Minibinder variants against a Streptomyces DUF6881 domain-containing protein

Target sequence: MRYWKVRWHHEFAEEPIAIYSEIGPDDYETRRVEEFGDGRLGWADQDREHGGTSLAYTEFGDIEEVREQPEFSALVITEREFDAVWRRAVESS

Starting binder, 67 residues: QPELSKAELKARVRAIFKANRKELKANREQLKELGRQSSRLREFLDENDPKEALFDFQLRAFLARLQ

Predicted structure:
Amino acid sequence: MRYWKVRWHHEFAEEPIAIYSEIGPDDYETRRVEEFGDGRLGWADQDREHGGTSLAYTEFGDIEEVREQPEFSALVITEREFDAVWRRAVESS
Amino acid sequence: QPELSKAELKARVRAIFKANRKELKANREQLKELGRQSSRLREFLDENDPKEALFDFQLRAFLARLQ
Repeated sequence: MRYWKVRWHHEFAEEPIAIYSEIGPDDYETRRVEEFGDGRLGWADQDREHGGTSLAYTEFGDIEEVREQPEFSALVITEREFDAVWRRAVESS
Repeated sequence: QPELSKAELKARVRAIFKANRKELKANREQLKELGRQSSRLREFLDENDPKEALFDFQLRAFLARLQ
């Protein structure tokens, strides 16, 4: 399992400012939390979607490719860090 | 053929991905066909390879910037 946090630098009110991903061994996302500028959290897993969030439909690949794009700031995070934001998202829905 | 609106294009793209999760070939074919109705989507697809890991983030950013 891999865990990413991607900050997305933009001025759109309806798009997330941070995307947290749990990435399975097949390189597909298995859980996601999207954080919006007002603090709202959307989330999804393989069975459920909430707050307009859905899982990515393609492989995640190499984080360095995302880091090459100036509008995204990608970090590897721990499972513990991901689970903390996941619990907050699910408990607040 | 009239150009799709931003809202129509976003909805059609989301529908393609929801119908075809993890089906890269089907997604690519349907996006390419949709590009025949949107010159902006066609240009995006010409510049960005659906097989690349970054594609999901770039597509999200493209859709957000449509007027």

The target site has a hydrophobic patch (Val6, Ile19, Phe60, Val66, Phe72), further aromatic surfaces at Trp8, Phe12 and Tyr57, and many acidic residues. The binder meets it through helix 4, helix 1 and adjoining loops. All structures, and all calls on whether an edit strengthens, weakens or maintains binding, are computed rather than measured.

1. Predicted binding verdict for Glu52→Pro and Ala61→Ser in the binder: steady. Binder Glu52, in a loop, has no stable contact, while proline rests against target Glu59 and Phe60 and makes a backbone hydrogen bond to Thr58. On helix 4, Ser61 stays on target Trp8 and adds a hydrogen bond to Glu71. Binder Phe57 loses target Phe60, perhaps offsetting these gains. The start remains the working design.

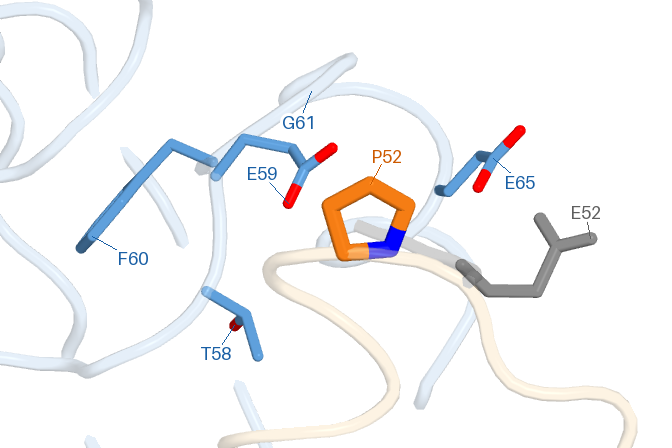
Glu52→Pro, with the old side chain gray, the new one orange, and target residues including Thr58, Glu59 and Phe60 blue. Here and below, any dashes link polar atoms that lie close in one sampled model; the text goes by what most predictions agree on, which may be fewer bonds.

2. Swapping in Phe17→Met and Leu54→Ala is predicted to give a stronger binder. On helix 1, methionine lies against target Tyr57 as phenylalanine does. On helix 4, alanine trades leucine's contacts with target Glu65 and Gln69 for Val66. Binder Asp56 gains hydrogen bonds to the target backbone at Tyr57 and Thr58, suggesting that less bulk lets the helix settle closer, though neither edit is tested alone. Both enter the working design.

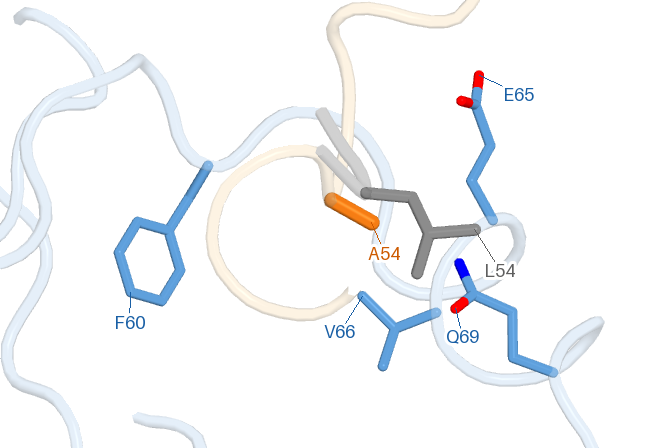
Leu54→Ala with target Phe60, Glu65, Val66 and Gln69.

3. For the Lys22→Phe and Asp56→Phe variant, we expect weaker binding than the working design's. Binder loop position 22 keeps target Tyr28 but loses a salt bridge to Asp26 and a backbone hydrogen bond to Tyr57. On helix 4, Phe56 touches only target Ala56, without aspartate's hydrogen bonds to Tyr57 and Thr58. Losing these polar links probably explains the drop. Neither edit is kept.

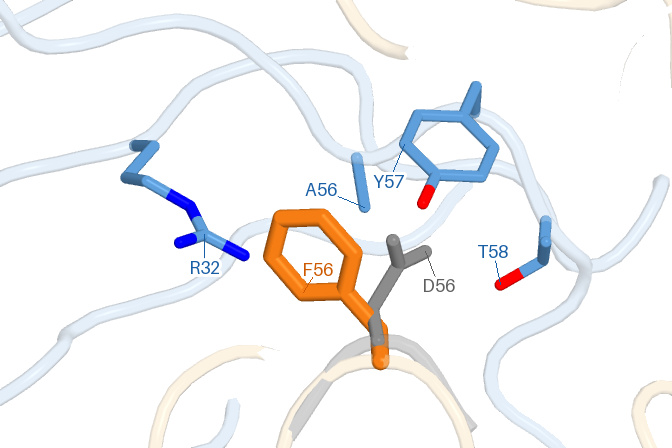
Asp56→Phe with target Arg32, Ala56, Tyr57 and Thr58.

4. Glu23→Asn with Leu24→Ser, modelled outcome: tighter than the working design. Binder loop position 23 goes from no stable contact to grazing target Tyr28 and Tyr57. On helix 2, Leu24 only brushes target Thr58, whereas serine hydrogen-bonds to Glu59, so a small hydroxyl group may suit this acidic edge. Binder Lys22, Lys51 and Glu52 also gain hydrogen bonds to target Tyr28, Gln69 and Glu65, respectively. Both edits carry forward.

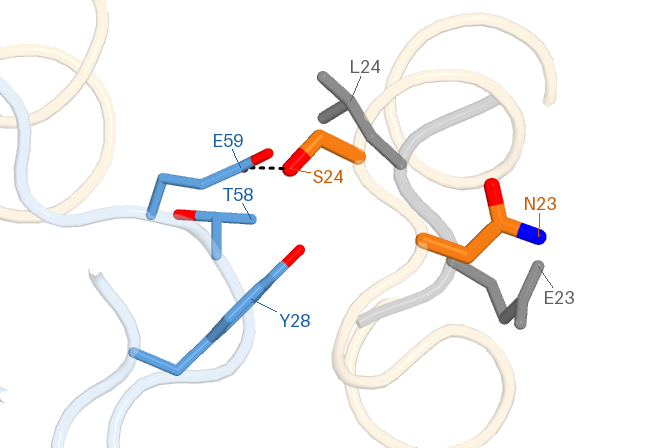
Leu24→Ser and Glu23→Asn with target Tyr28, Thr58 and Glu59.

5. Predicted binding verdict for Asn20→Val and Gln58→Glu: much worse. In the working design, Asn20 on helix 1 skims target Tyr57, and Gln58 on helix 4 hydrogen-bonds to target Gln69 and Glu71. The variant cannot be placed reliably, so its contacts are unknown. Repulsion between the new carboxylate and target Glu71 is one possible cause. Both edits are dropped.

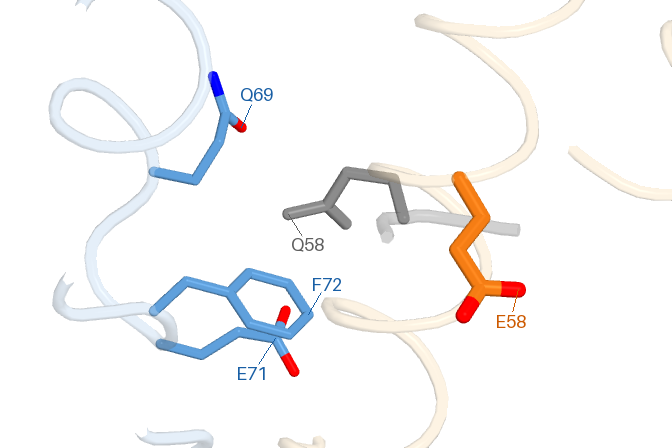
Gln58→Glu, overlaid on the earlier design's pose, with target Gln69, Glu71 and Phe72.

6. Introducing Lys51→Ser and Asp56→His is predicted to leave a weaker binder. Binder Lys51, in the loop before helix 4, touches target Glu65 and hydrogen-bonds to Gln69, and serine does neither. Binder His56 leans on target Phe60 but gives up aspartate's hydrogen bond to Thr58. As in round 3, packing at this position seems a poor substitute for hydrogen bonding. The working design stands.

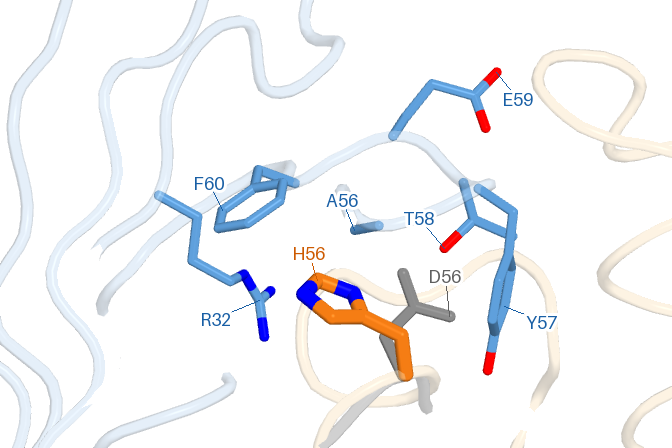
Asp56→His with target residues including Tyr57, Thr58 and Phe60.

7. With Gln58→Arg and Arg65→Leu, we expect binding on par with the working design's. Binder Arg58 replaces glutamine's hydrogen bonds with salt bridges to target Glu65 and Glu68. Further along helix 4, Leu65 gives up the salt bridge to target Glu71 and lies against Phe12. The gain and loss of charge pairs may roughly cancel. Neither edit is adopted.

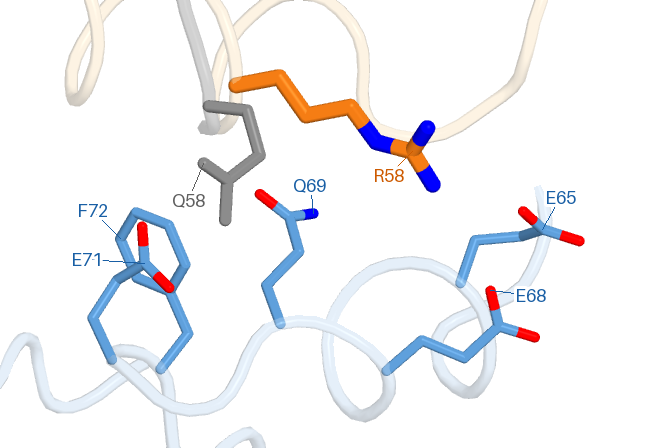
Gln58→Arg with target residues including Glu65, Glu68 and Gln69.

8. Lys22→His with Phe57→Asp, modelled outcome: far looser than the working design. Binder Phe57, on helix 4, spans target Val6, Ile19, Phe60, Val66 and Phe72. Aspartate reaches only Phe72, and placing a charge against this hydrophobic patch is probably costly. Binder His22 keeps touching target Tyr28 but loses the Asp26 salt bridge and the backbone hydrogen bonds, so both edits may contribute. Both are discarded.

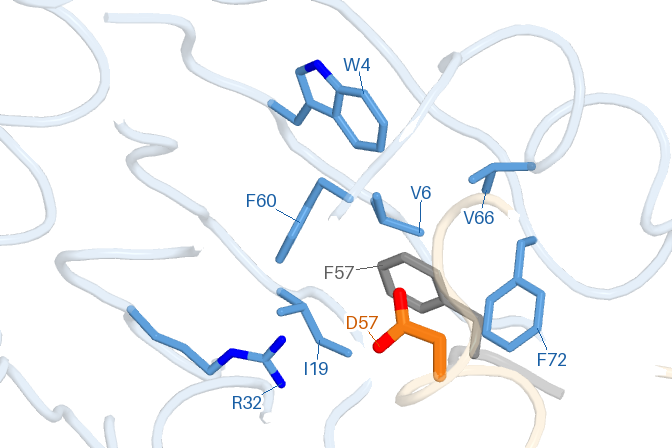
Phe57→Asp with target residues including Val6, Ile19, Phe60, Val66 and Phe72.

9. Predicted binding verdict for Lys51→Glu and Ala64→Val: worse. Binder Glu51 loses lysine's contacts with target Glu65 and Gln69 and brings negative charge near an acidic surface. On helix 4, Val64 meets the same target residues as alanine (Trp8, Phe12, Glu15). The charge reversal is the more visible explanation, although crowding by valine is not excluded. The working design is unchanged.

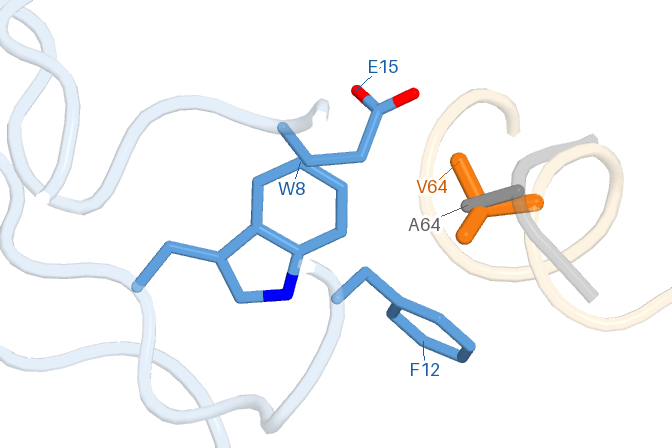
Ala64→Val with target Trp8, Phe12 and Glu15.

10. Swapping in Met17→Arg and Lys18→Leu is expected to weaken binding. Both helix 1 positions rest on target Tyr57 before and after, so the local contacts do not explain the result. Farther away, binder Lys51 and Glu52 lose their hydrogen bonds to target Gln69 and Glu65, which may reflect a shifted fit. Neither edit carries forward.

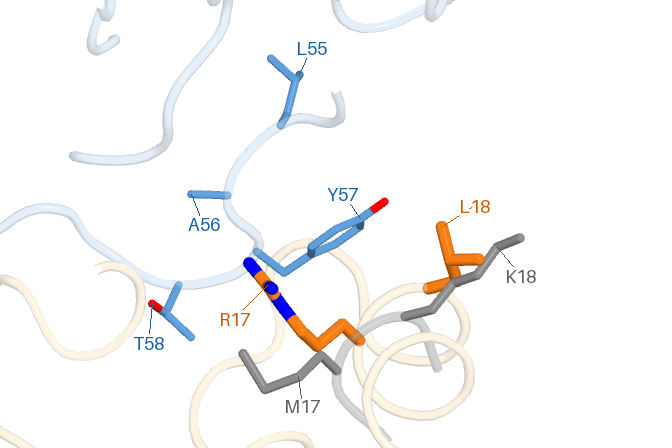
Met17→Arg and Lys18→Leu with target Leu55, Ala56, Tyr57 and Thr58.

11. For the Ala53→Val and Arg65→Gly variant, we expect much weaker binding than the working design's. Binder Ala53, just before helix 4, nestles against target Trp4, Phe60 and Gly61, with backbone hydrogen bonds to Phe60 and Glu65. Valine touches target Gly61 and Glu65 but makes neither bond, perhaps because its branched side chain holds the loop away. Binder Gly65 loses the salt bridge to target Glu71, only grazes Phe12, and may loosen its own helix. Both edits are dropped.

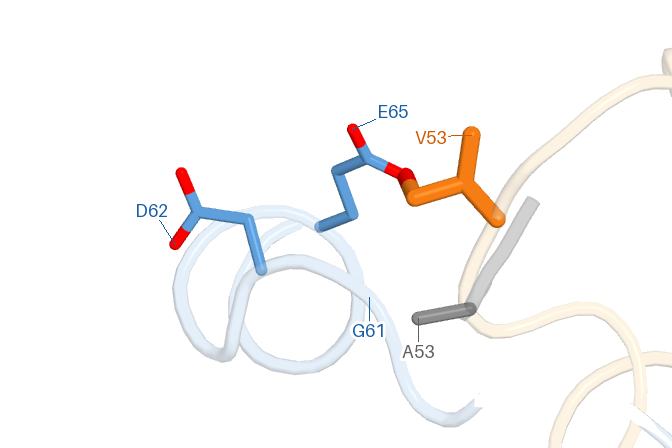
Ala53→Val, with the old binder overlaid on the new pose, beside target Gly61, Asp62 and Glu65.

12. Met17→Phe with Phe57→Leu, modelled outcome: looser than the working design. Binder position 17 returns to its starting residue and stays on target Tyr57. Binder Leu57 keeps target Val66 and Phe72 but no longer reaches Val6, Ile19 or Phe60. The patch seems to need the ring's size as well as its hydrophobicity, though the reversion could also contribute. Neither edit is kept.

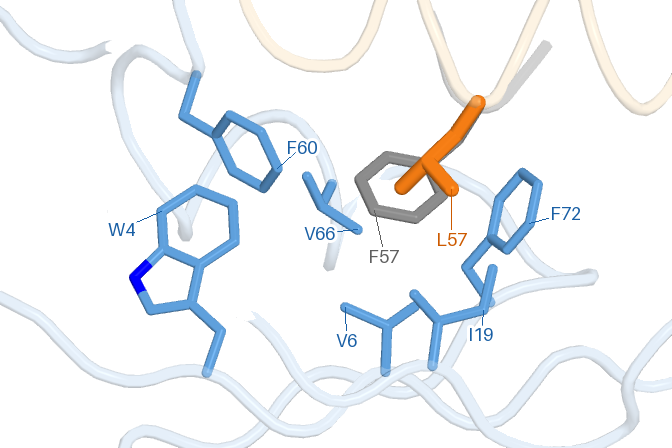
Phe57→Leu with target residues including Val6, Ile19, Val66 and Phe72.

13. Predicted binding verdict for Met17→Tyr and Ala53→Thr: worse. Binder Tyr17 adds target Leu55 and Ala56 to the Tyr57 contact. Binder Thr53 gains a side-chain hydrogen bond to target Glu65 and touches Asp62, but leaves Trp4 and Phe60. As with valine, branching may fit poorly here, although binder Lys22 also loses its backbone bond to target Tyr57. The working design stands.

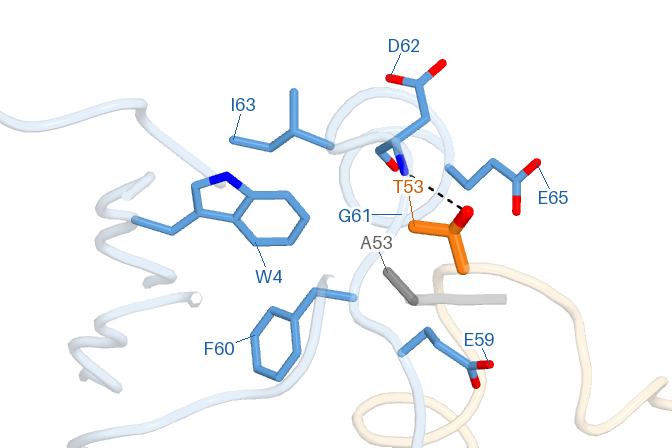
Ala53→Thr with target residues including Trp4, Phe60, Asp62 and Glu65.

14. Introducing Met17→Gln and Ala61→Arg is predicted to give a weaker binder. Binder Gln17 keeps methionine's contact with target Tyr57. Binder Arg61 leaves target Trp8 for Phe72 and a salt bridge with Glu71. Alanine and serine both stay on that tryptophan, so a small residue may fit this part of helix 4 better. Both edits are set aside.

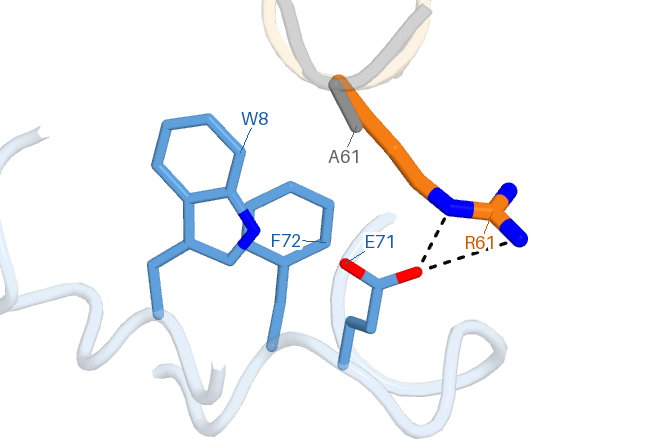
Ala61→Arg with target Trp8, Glu71 and Phe72.

15. With Asn27→Ile and Glu52→Lys, we expect stronger binding than the working design's. On helix 2, Asn27 brushes target Thr58, and isoleucine only skims Tyr57 and Thr58. Binder Lys52 lies against target Glu65 in place of a backbone hydrogen bond. No salt bridge appears, but positive charge plausibly suits this acidic region. Binder Arg21 gains hydrogen bonds to the target backbone at Leu55 and Ala56, while binder Lys51 releases target Gln69 and binder Ala53 leaves target Trp4 and Phe60. The edits' effects cannot be separated, and both join the working design.

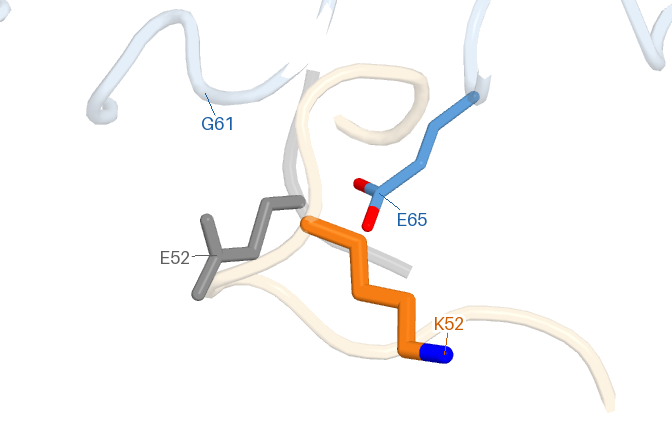
Glu52→Lys with target Gly61 and Glu65.

16. Lys51→Arg with Ala54→Lys, modelled outcome: on par with the working design. Binder position 51 keeps its charge and has no lasting contact either way. Binder Lys54 exchanges alanine's contact with target Val66 for Gln69 and forms no salt bridge, apparently an even trade. Neither edit is adopted.

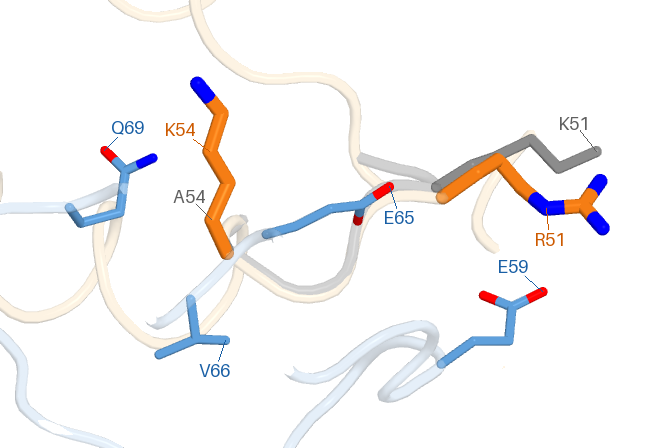
Ala54→Lys and Lys51→Arg with target Glu59, Glu65, Val66 and Gln69.

17. Predicted binding verdict for Lys51→Ser and Ala53→Ser: steady. Unlike in round 6, binder Lys51 has no stable contact to lose. Binder Ser53 keeps alanine's place against target Gly61, Asp62 and Glu65 and adds hydrogen bonds to the last two. A small unbranched residue seems to fit, though its new bonds may merely replace bonds to water. The working design is unchanged.

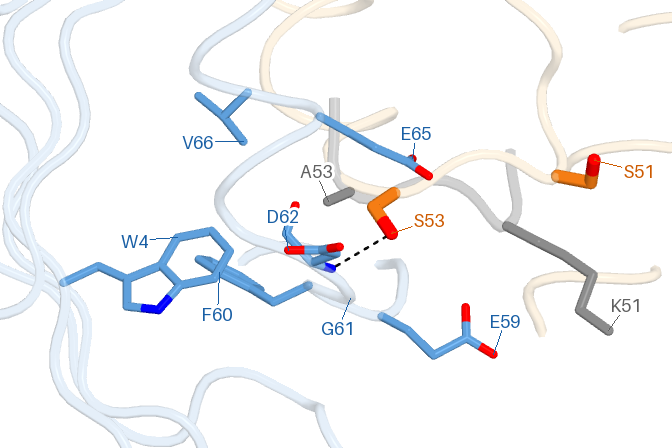
Ala53→Ser and Lys51→Ser with target residues including Gly61, Asp62 and Glu65.

18. Swapping in Ser24→Asn and Phe57→Ser is expected to leave a weaker binder. Binder Asn24 preserves the hydrogen bond to target Glu59. Binder Ser57 retains only Phe72 of the target's hydrophobic patch, making lost packing the likelier cause. Neither edit is kept.

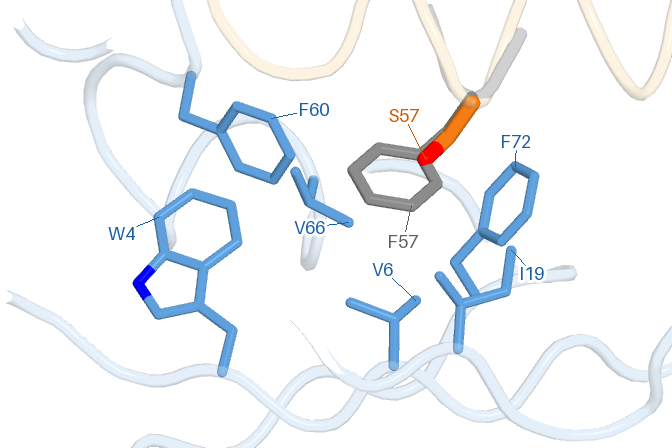
Phe57→Ser with target residues including Val6, Ile19, Phe60, Val66 and Phe72.

The best design overall comes from round 15 and carries Phe17→Met, Glu23→Asn, Leu24→Ser, Asn27→Ile, Glu52→Lys and Leu54→Ala. It is predicted to bind far better than the start, and its interface is modelled with confidence.

Final binder: QPELSKAELKARVRAIMKANRKNSKAIREQLKELGRQSSRLREFLDENDPKKAAFDFQLRAFLARLQ

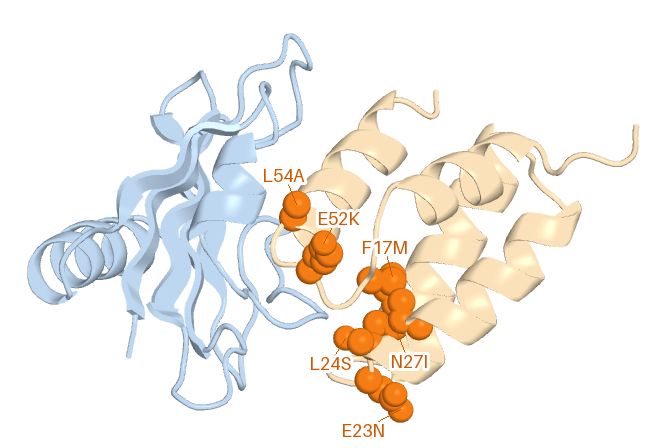
The final complex, with the target pale blue, the binder pale orange, and side chains that differ from the start as orange spheres.

The predictions favor an interface built around binder helix 4, although paired edits make each single-position preference an inference. Binder position 57 calls for a large aromatic side chain on the hydrophobic patch, and every variant with leucine, serine or aspartate there fares worse. Beside it, binder Asp56 supplies a short hydrogen-bond acceptor for target Tyr57 and Thr58. Small, unbranched residues are favored at binder positions 53, 61 and 64, while 54 accepts alanine or lysine. Binder Arg60, never edited, pairs with target Glu15 and Glu34.

Around this core, the predictions favor binder Met17 on target Tyr57, and positive or neutral polar residues facing the target's acids: Lys22, Ser24, Lys52, Gln58 and Arg65 in the binder. They argue against adding negative charge at binder positions 51 or 58, branching at 53, rings at 22 or 56, and above all shrinking Phe57.